The target is a cupin domain-containing protein from Actinomycetota, possibly a single domain of it.

Target sequence: MSPVVPIAARRRHETPAGVMTTLASPTLGATTRLSLWEVAMAAGASGPLHTIDSEQIWTLFEGEIAITVGERREVLRPGDTLAVAGGVGRQVQATTDARLLVCGNGDAVASVPGQPTPLGTPPWIA

Starting nanobody (VHH), numbered sequentially along the chain: QVQLQESGGGLVQAGGSLKLSCTASGLVSELAAMGWFRQIARKKREFVASINLANGRTNYLDSVKGRFIISRDDAKNTLYLQMNSLKPEDTAVYYCAAALFADARLSENQVLYWGQGTQVTVSS

Predicted starting complex, target first:
Amino acid sequence: MSPVVPIAARRRHETPAGVMTTLASPTLGATTRLSLWEVAMAAGASGPLHTIDSEQIWTLFEGEIAITVGERREVLRPGDTLAVAGGVGRQVQATTDARLLVCGNGDAVASVPGQPTPLGTPPWIA
Amino acid sequence: QVQLQESGGGLVQAGGSLKLSCTASGLVSELAAMGWFRQIARKKREFVASINLANGRTNYLDSVKGRFIISRDDAKNTLYLQMNSLKPEDTAVYYCAAALFADARLSENQVLYWGQGTQVTVSS
């Protein structure tokens, strides 16, 4: 099997908050620990408040987003990179049409504050 | 928080039809998918049907495909399950389900919000 994941093999998941496109993960390109995916958001879109149990790196390529991390609000512009610690609540809002890359653990588990049961690994991460 | 309330269950003879409704309230704009699960007595809850709220794509359990139709009314925040050609094997408690990050193929561990359930009983 070729180790290259070509652009045509990317796996796409649509939600009202955005389109997630997996570039590599344990189930796409057979990584052992890491996943890499792209997030595309339309202007005005907002994701849900949630936590991830491991660290993620967020890099914005196009547009502008605001991400609330814990009690801080961070604005990312093209070229900006943010590390988000595991276990910290986060919520993303797109000010403009935006495109970003996210890297994190392929077995990451998402949770919602106030819910006792974790949701498992988001399908674009797995 | 999202609250889900099912209605439309009941007793029906084999070959008959029922339409289930599920009204969603609260922070419904955060939902990515909704669907229906059912619990047959003494069995684990099983997936029945789902719809992706971004693009309308649907998925169905093979045994209900062609008989059940999932749909929604965005203006009323209401999900429907039209159940036709009902069989005694369809007897179950039907649950409305909603998830924050799932595609149209909704697995039980992705469900964040469950309704209380509505009983469907199909007599032979």
């Amino acid at each position: 099997m070729s180790p290259v994941v070509p652009i045509a093999a990317r796996r796409r998941h649509e939600t009202p908050a955005g389109v997630m496109t997996t570039l590599a993960s344990p189930t796409l390109g057979a990584t052992t620990r890491l996943s890499l995916w792209e997030v595309a958001m339309a202007a005005g879109a907002s994701g849900p408040l949630h936590t991830i149990d491991s660290e993620q790196i967020w890099t914005l390529f196009e547009g502008e987003i605001a991400i609330t991390v814990g009690e801080r609000r961070e604005v990312l512009r093209p070229g900006d990179t943010l590390a988000v610690a595991g276990g910290v609540g986060r919520q993303v809002q797109a000010t403009t049409d935006a495109r970003l890359l996210v890297c994190g653990n392929g077995d990451a588990v998402a949770s919602v504050p106030g819910q006792p049961t974790p949701l498992g690994t988001p399908p674009w991460i797995a | 928080q999202v609250q889900l309330q099912e209605s439309g269950g009941g007793l029906v003879q084999a070959g008959g039809s029922l339409k289930l409704s599920c009204t969603a309230s609260g922070l419904v704009s955060e939902l990515a998918a909704m669907g229906w699960f059912r619990q047959i007595a003494r069995k684990k809850r099983e997936f029945v049907a789902s719809i992706n709220l971004a693009n309308g794509r649907t998925n169905y359990l093979d045994s209900v495909k062609g008989r059940f139709i999932i749909s929604r009314d965005d203006a009323k925040n209401t999900l429907y399950l039209q159940m036709n050609s009902l069989k005694p094997e369809d007897t179950a408690v039907y649950y409305c389900a909603a998830a924050l990050f799932a595609d149209a193929r909704l697995s039980e561990n992705q469900v964040l919000y469950w309704g209380q359930g509505t009983q469907v009983t199909v007599s032979s």

Every structure and every verdict on binding here is a prediction from a modelled interface, not a measurement.

The first design carries p.Asp103Gly in the binder's CDR3, where the aspartate rests against target His13 and hydrogen-bonds to it. This variant's predicted binding is far weaker than that of the starting baseline. The model cannot place the binder reliably, so there are no new contacts to describe. Glycine has no side chain to offer His13 and may also loosen the loop.

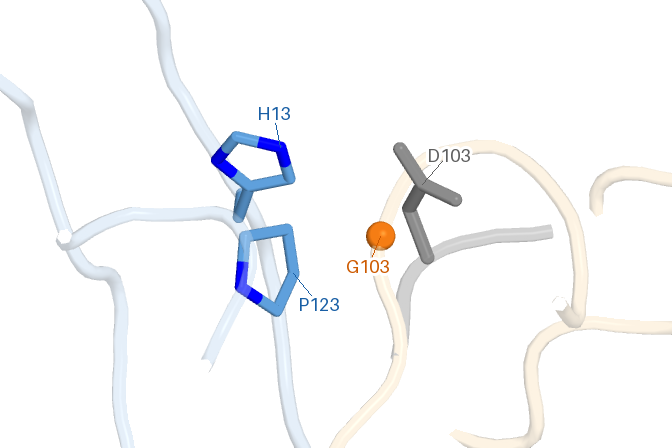
The site of p.Asp103Gly near target His13 and Pro123, with the old side chain gray, the new residue orange and target residues blue. The close-ups each come from a single predicted structure, whose polar contacts are dashed; only those that persist from model to model count as bonds in the text.

The mutation p.Asp103Thr replaces the same aspartate, the partner of target His13. It seems to help predicted binding, and this design becomes the baseline. Threonine keeps both the hydrogen bond and the packing with His13, while binder Phe101 gains contact with target Pro48 and His50. A charge is evidently unnecessary here, and a compact, branched, polar side chain may help the loop settle.

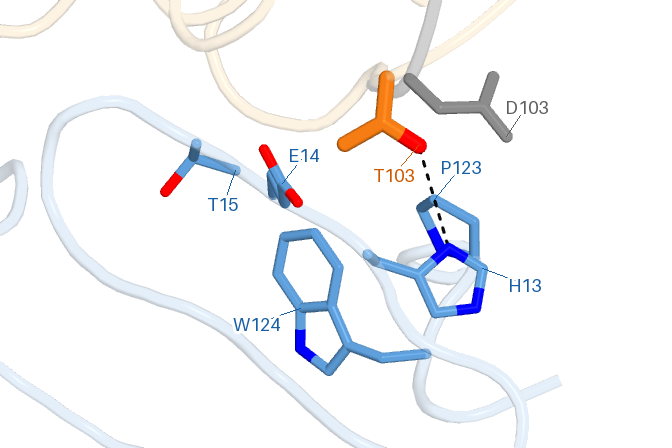
The mutation p.Asp103Thr with target His13, Glu14, Thr15, Pro123 and Trp124.

In CDR1, p.Ala32Ser adds a hydroxyl to an alanine that lies against target Thr15. Owing to this mutation, the modelled complex strengthens, and Ser32 joins Thr103 in the baseline. The serine still sits against Thr15 and shows no new hydrogen bond, so the contacts do not explain the gain. A small polar group may simply suit a threonine neighbour.

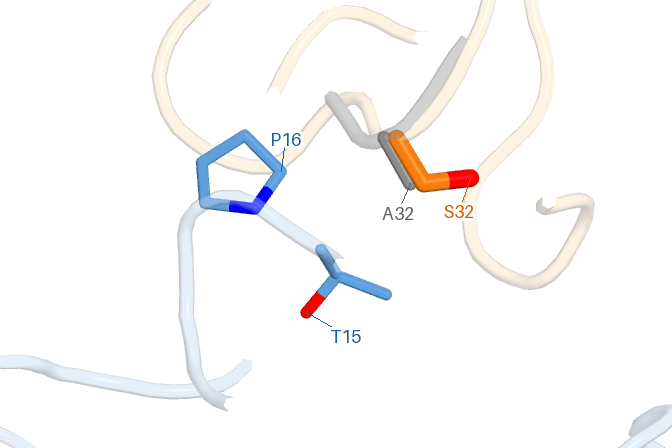
The mutation p.Ala32Ser beside target Thr15 and Pro16.

Next, p.Ser32Gly removes that serine's side chain, which touches target Thr15. What it produces is much weaker predicted binding, and Ser32 stays. No dependable binding pose emerges. Since alanine and serine both reach Thr15, the position probably needs at least a small side chain, either for that contact or to restrain CDR1.

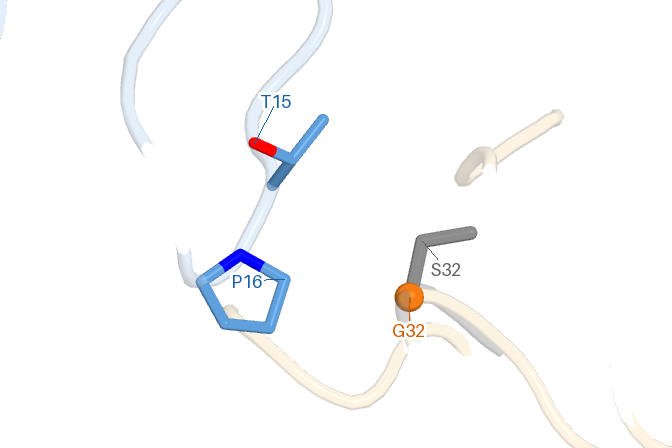
The mutation p.Ser32Gly beside target Thr15 and Pro16.

With p.Leu100Val, the CDR3 leucine that leans on target Pro48 is shortened. In the model, this variant engages the target about as strongly as the baseline, which is kept. Valine loses Pro48 and only grazes target Val112 and Leu119, and binder Phe101 loses its contact with target Pro122. The leucine's packing therefore appears to contribute little that the interface cannot spare.

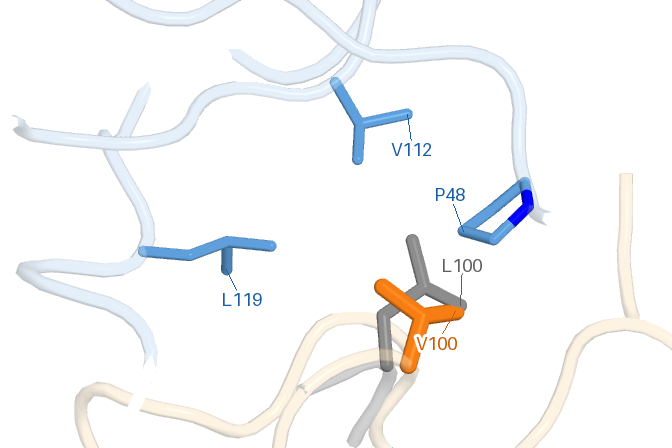
The mutation p.Leu100Val among target Pro48, Val112 and Leu119.

Further along CDR3, p.Leu112Tyr replaces a leucine that contacts target Val112, Gln115 and Leu119. The tyrosine variant's computed binding is much weaker than the baseline's, and it is set aside. Tyrosine keeps all those neighbours and even adds a hydrogen bond to Gln115, while binder Leu100 shifts from target Pro48 to Leu119. The ring may be too bulky to fit without disturbing CDR3, a cost the extra hydrogen bond would not repay.

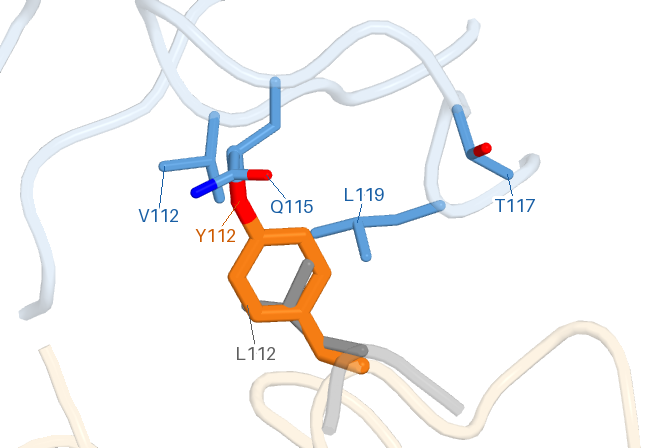
The mutation p.Leu112Tyr with target Val112, Gln115, Thr117 and Leu119.

In CDR2, p.Asn52Glu changes an asparagine that hydrogen-bonds to the backbone of target Glu14. This mutation seems to hurt predicted binding severely, so Asn52 remains. The glutamate loses the bond and only brushes Glu14, and binder Leu100 picks up target Leu119. A longer side chain that cannot donate a hydrogen bond is probably a poor match for this strand, especially as it brings negative charge near another glutamate.

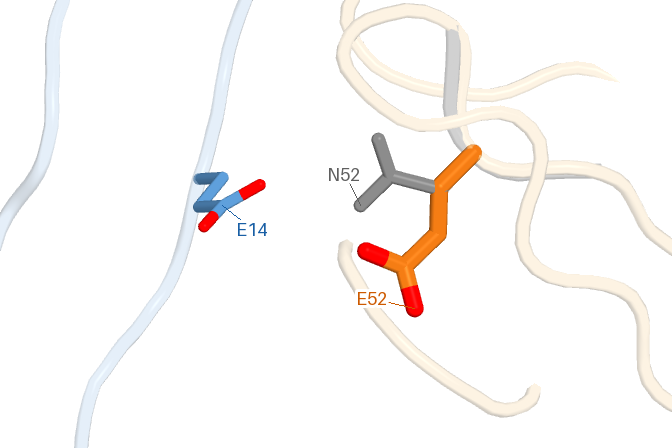
The mutation p.Asn52Glu next to target Glu14.

The mutation p.Phe101Tyr adds a hydroxyl to the CDR3 ring that nestles among target Pro48, His50, Ala110, Leu119, Pro122 and Trp124. With it, the complex is predicted to weaken sharply, and Phe101 is retained. The model finds no convincing placement for the binder. The phenylalanine's surroundings are largely nonpolar, and they likely offer neither room nor a suitable partner for a buried hydroxyl.

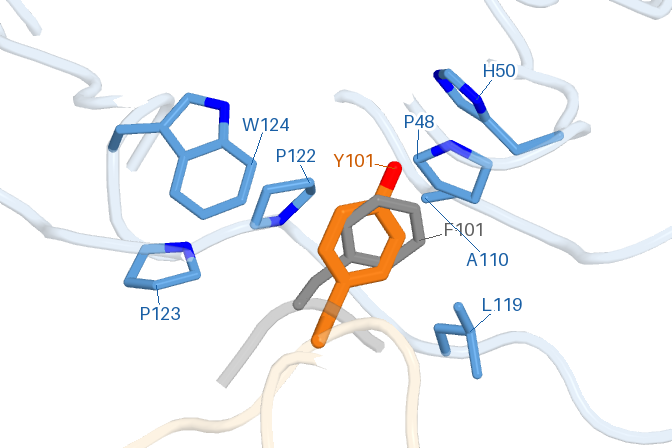
The mutation p.Phe101Tyr among target Pro48, His50, Ala110, Leu119, Pro122, Pro123 and Trp124.

Another CDR3 mutation, p.Asn109Asp, puts a charge on a residue that only skims target Pro118 and Leu119. The result is essentially unaltered predicted binding, and the baseline stands. Aspartate keeps just a faint contact with Leu119. The position probably lies far enough toward the rim for water to accommodate the charge.

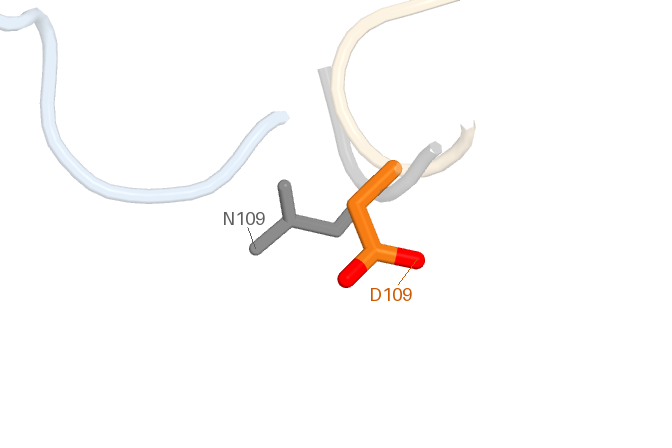
The mutation p.Asn109Asp, with no target residue near enough to be drawn.

Nearby, p.Val111Ile enlarges a CDR3 valine that is in marginal contact with target Leu119. This variant is expected to engage the target about as well as the baseline and is not adopted. Isoleucine is no more involved with Leu119 than valine is. It keeps valine's branching close to the backbone, and its extra carbon apparently finds nothing useful to touch.

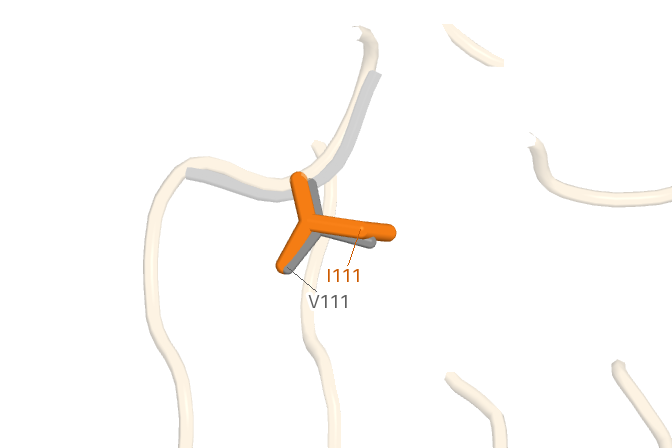
The mutation p.Val111Ile, shown without target residues because none lies close enough.

Back at binder position 103, p.Thr103Tyr swaps the threonine that packs against and hydrogen-bonds to target His13 for an aromatic residue. Predicted binding for this variant falls far below the baseline's, and Thr103 stays. Its pose is too uncertain to interpret. Tyrosine also has a hydroxyl, but carries it at the end of a large ring, which probably does not fit where aspartate and threonine do.

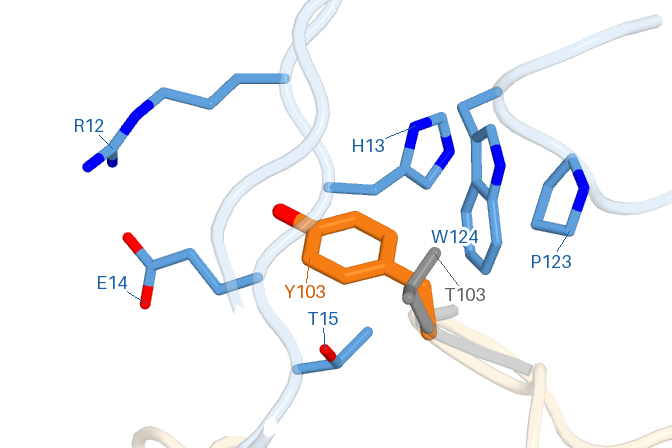
The mutation p.Thr103Tyr with target Arg12, His13, Glu14, Thr15, Pro123 and Trp124.

The mutation p.Leu112Ala trims the CDR3 leucine that lies against target Val112, Gln115 and Leu119. It appears to help binding in the model, and the baseline now carries Ser32, Thr103 and Ala112. Of those target residues, alanine touches only Leu119. With alanine ahead of leucine and tyrosine far behind, the likely explanation is crowding: less bulk may let the rest of the binder seat more comfortably, despite the lost contacts.

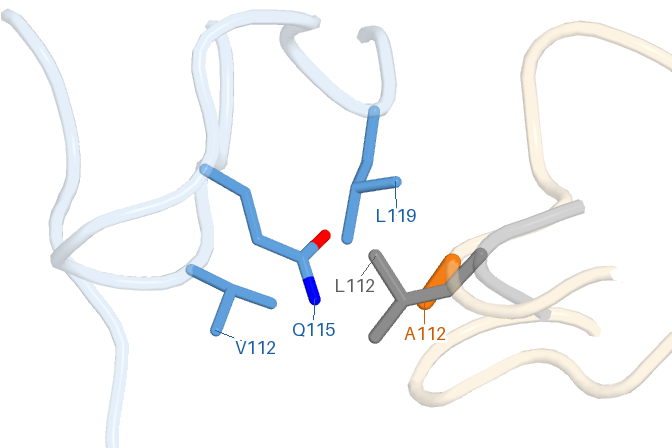
The mutation p.Leu112Ala facing target Val112, Gln115 and Leu119.

In CDR2, p.Asn55Lys replaces an asparagine that hydrogen-bonds to target Glu14. Owing to this change, the modelled complex weakens, so Asn55 is kept. Lysine lies against Glu14 but forms neither a hydrogen bond nor a salt bridge with it. Opposite charges look attractive on paper, but the long, flexible side chain probably cannot place its amine where the short amide sits.

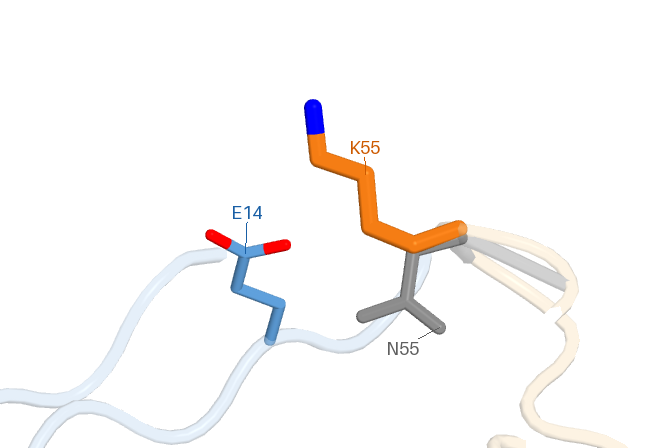
The mutation p.Asn55Lys next to target Glu14.

With p.Thr103Ile, the threonine bonded to target His13 gives way to a residue that is similarly branched but nonpolar. What this produces is weaker computed binding, and the baseline is unchanged. Isoleucine still rests on His13 and also reaches target Pro123, but the hydrogen bond is gone. Its loss is milder than with glycine or tyrosine, suggesting that roughly the right size preserves the pose while the polar group adds to the fit.

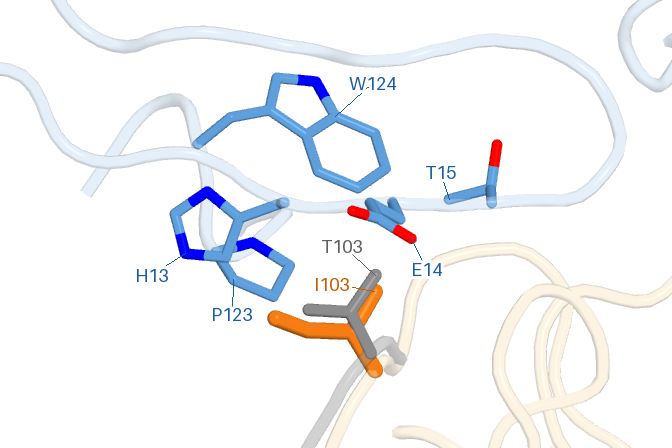
The mutation p.Thr103Ile with target His13, Glu14, Thr15, Pro123 and Trp124.

The mutation p.Phe101Leu substitutes an aliphatic side chain for the ring held among target Pro48, His50, Ala110, Leu119, Pro122 and Trp124. This variant is predicted to engage the target far less strongly than the baseline, and it is dropped. Leucine retains only Trp124. Hydrophobicity alone seems insufficient: together with the tyrosine result, this points to a pocket that needs a broad, flat ring with a nonpolar tip.

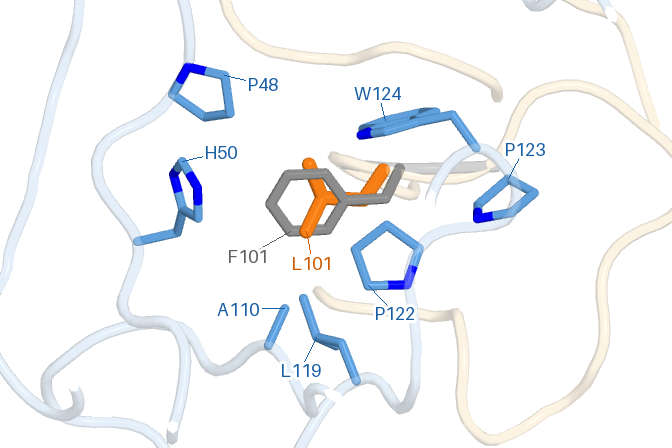
The mutation p.Phe101Leu among target Pro48, His50, Ala110, Leu119, Pro122, Pro123 and Trp124.

At binder position 111, p.Val111Leu again changes the valine that lightly touches target Leu119. The leucine variant's modelled binding is weaker than the baseline's, so valine stays. Its contact with Leu119 is just as slight, which leaves the loss unexplained by the interface. Valine and isoleucine both branch at the first side-chain carbon and leucine does not, so the shape of CDR3 may be involved.

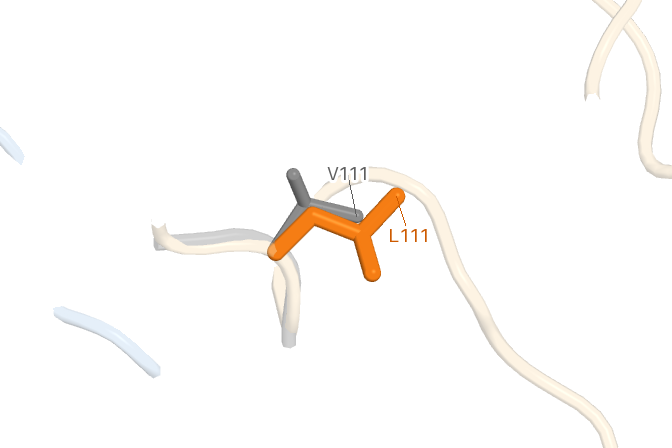
The mutation p.Val111Leu, with no target residue in range to be drawn.

In CDR1, p.Glu30Lys reverses the charge of a glutamate that, in the current baseline, sits against target Pro48 and hydrogen-bonds to target Gln91. The mutation seems not to matter for predicted binding, and Glu30 is retained. Lysine keeps Pro48, adds contact with Gly47 and hydrogen-bonds to Ser46 in place of Gln91. One polar contact apparently makes up for the other, with no clear preference for either charge.

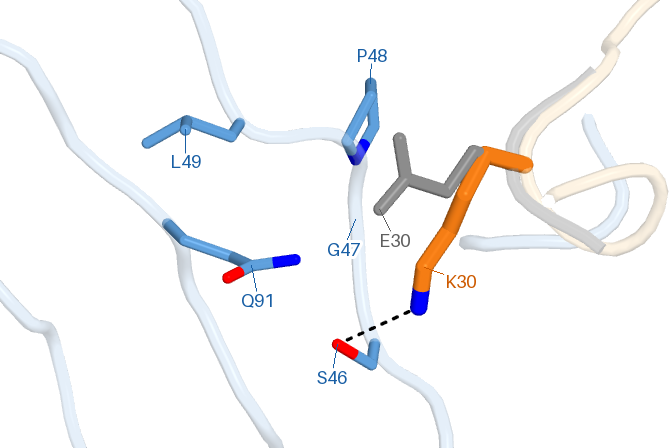
The mutation p.Glu30Lys with target Ser46, Gly47, Pro48, Leu49 and Gln91.

The best design overall combines p.Ala32Ser, p.Asp103Thr and p.Leu112Ala. It is predicted to bind far better than the starting nanobody, and its interface is modelled with confidence.

Final sequence: QVQLQESGGGLVQAGGSLKLSCTASGLVSELSAMGWFRQIARKKREFVASINLANGRTNYLDSVKGRFIISRDDAKNTLYLQMNSLKPEDTAVYYCAAALFATARLSENQVAYWGQGTQVTVSS

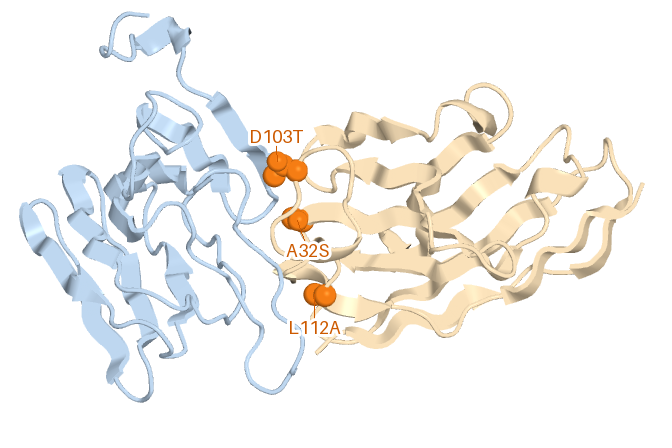
The final complex, with the target pale blue, the binder pale orange and the side chains that differ from the start as orange spheres.

The predictions favor a binder that fills the target's largely nonpolar pocket and makes short polar contacts with its His13 to Thr15 strand. The pocket, formed by target Pro48, His50, Ala110, Leu119, Pro122 and Trp124, wants phenylalanine at binder position 101, and neither tyrosine nor leucine substitutes for it. Along the strand, the favored binder residues are Thr103 against His13, Asn52 bonded to the Glu14 backbone, Asn55 also bonded to Glu14, and Ser32 against Thr15. Binder Ala54 touches target Glu14, Thr15 and Pro16 as well, but its importance is untested. Beside target Leu119, binder position 112 does best with a small side chain, alanine.

There is latitude elsewhere in the binder, though no predicted gain: glutamate or lysine at 30, leucine or valine at 100, asparagine or aspartate at 109, and valine or isoleucine at 111. The predictions argue against glycine at 32 or 103, tyrosine at 103 or 112, loss of the polar group at 103, glutamate at 52, lysine at 55 and leucine at 111. Outside the phenylalanine pocket, they mostly favor compact side chains that keep the hydrogen bonds to the strand over larger ones that merely touch more of the target.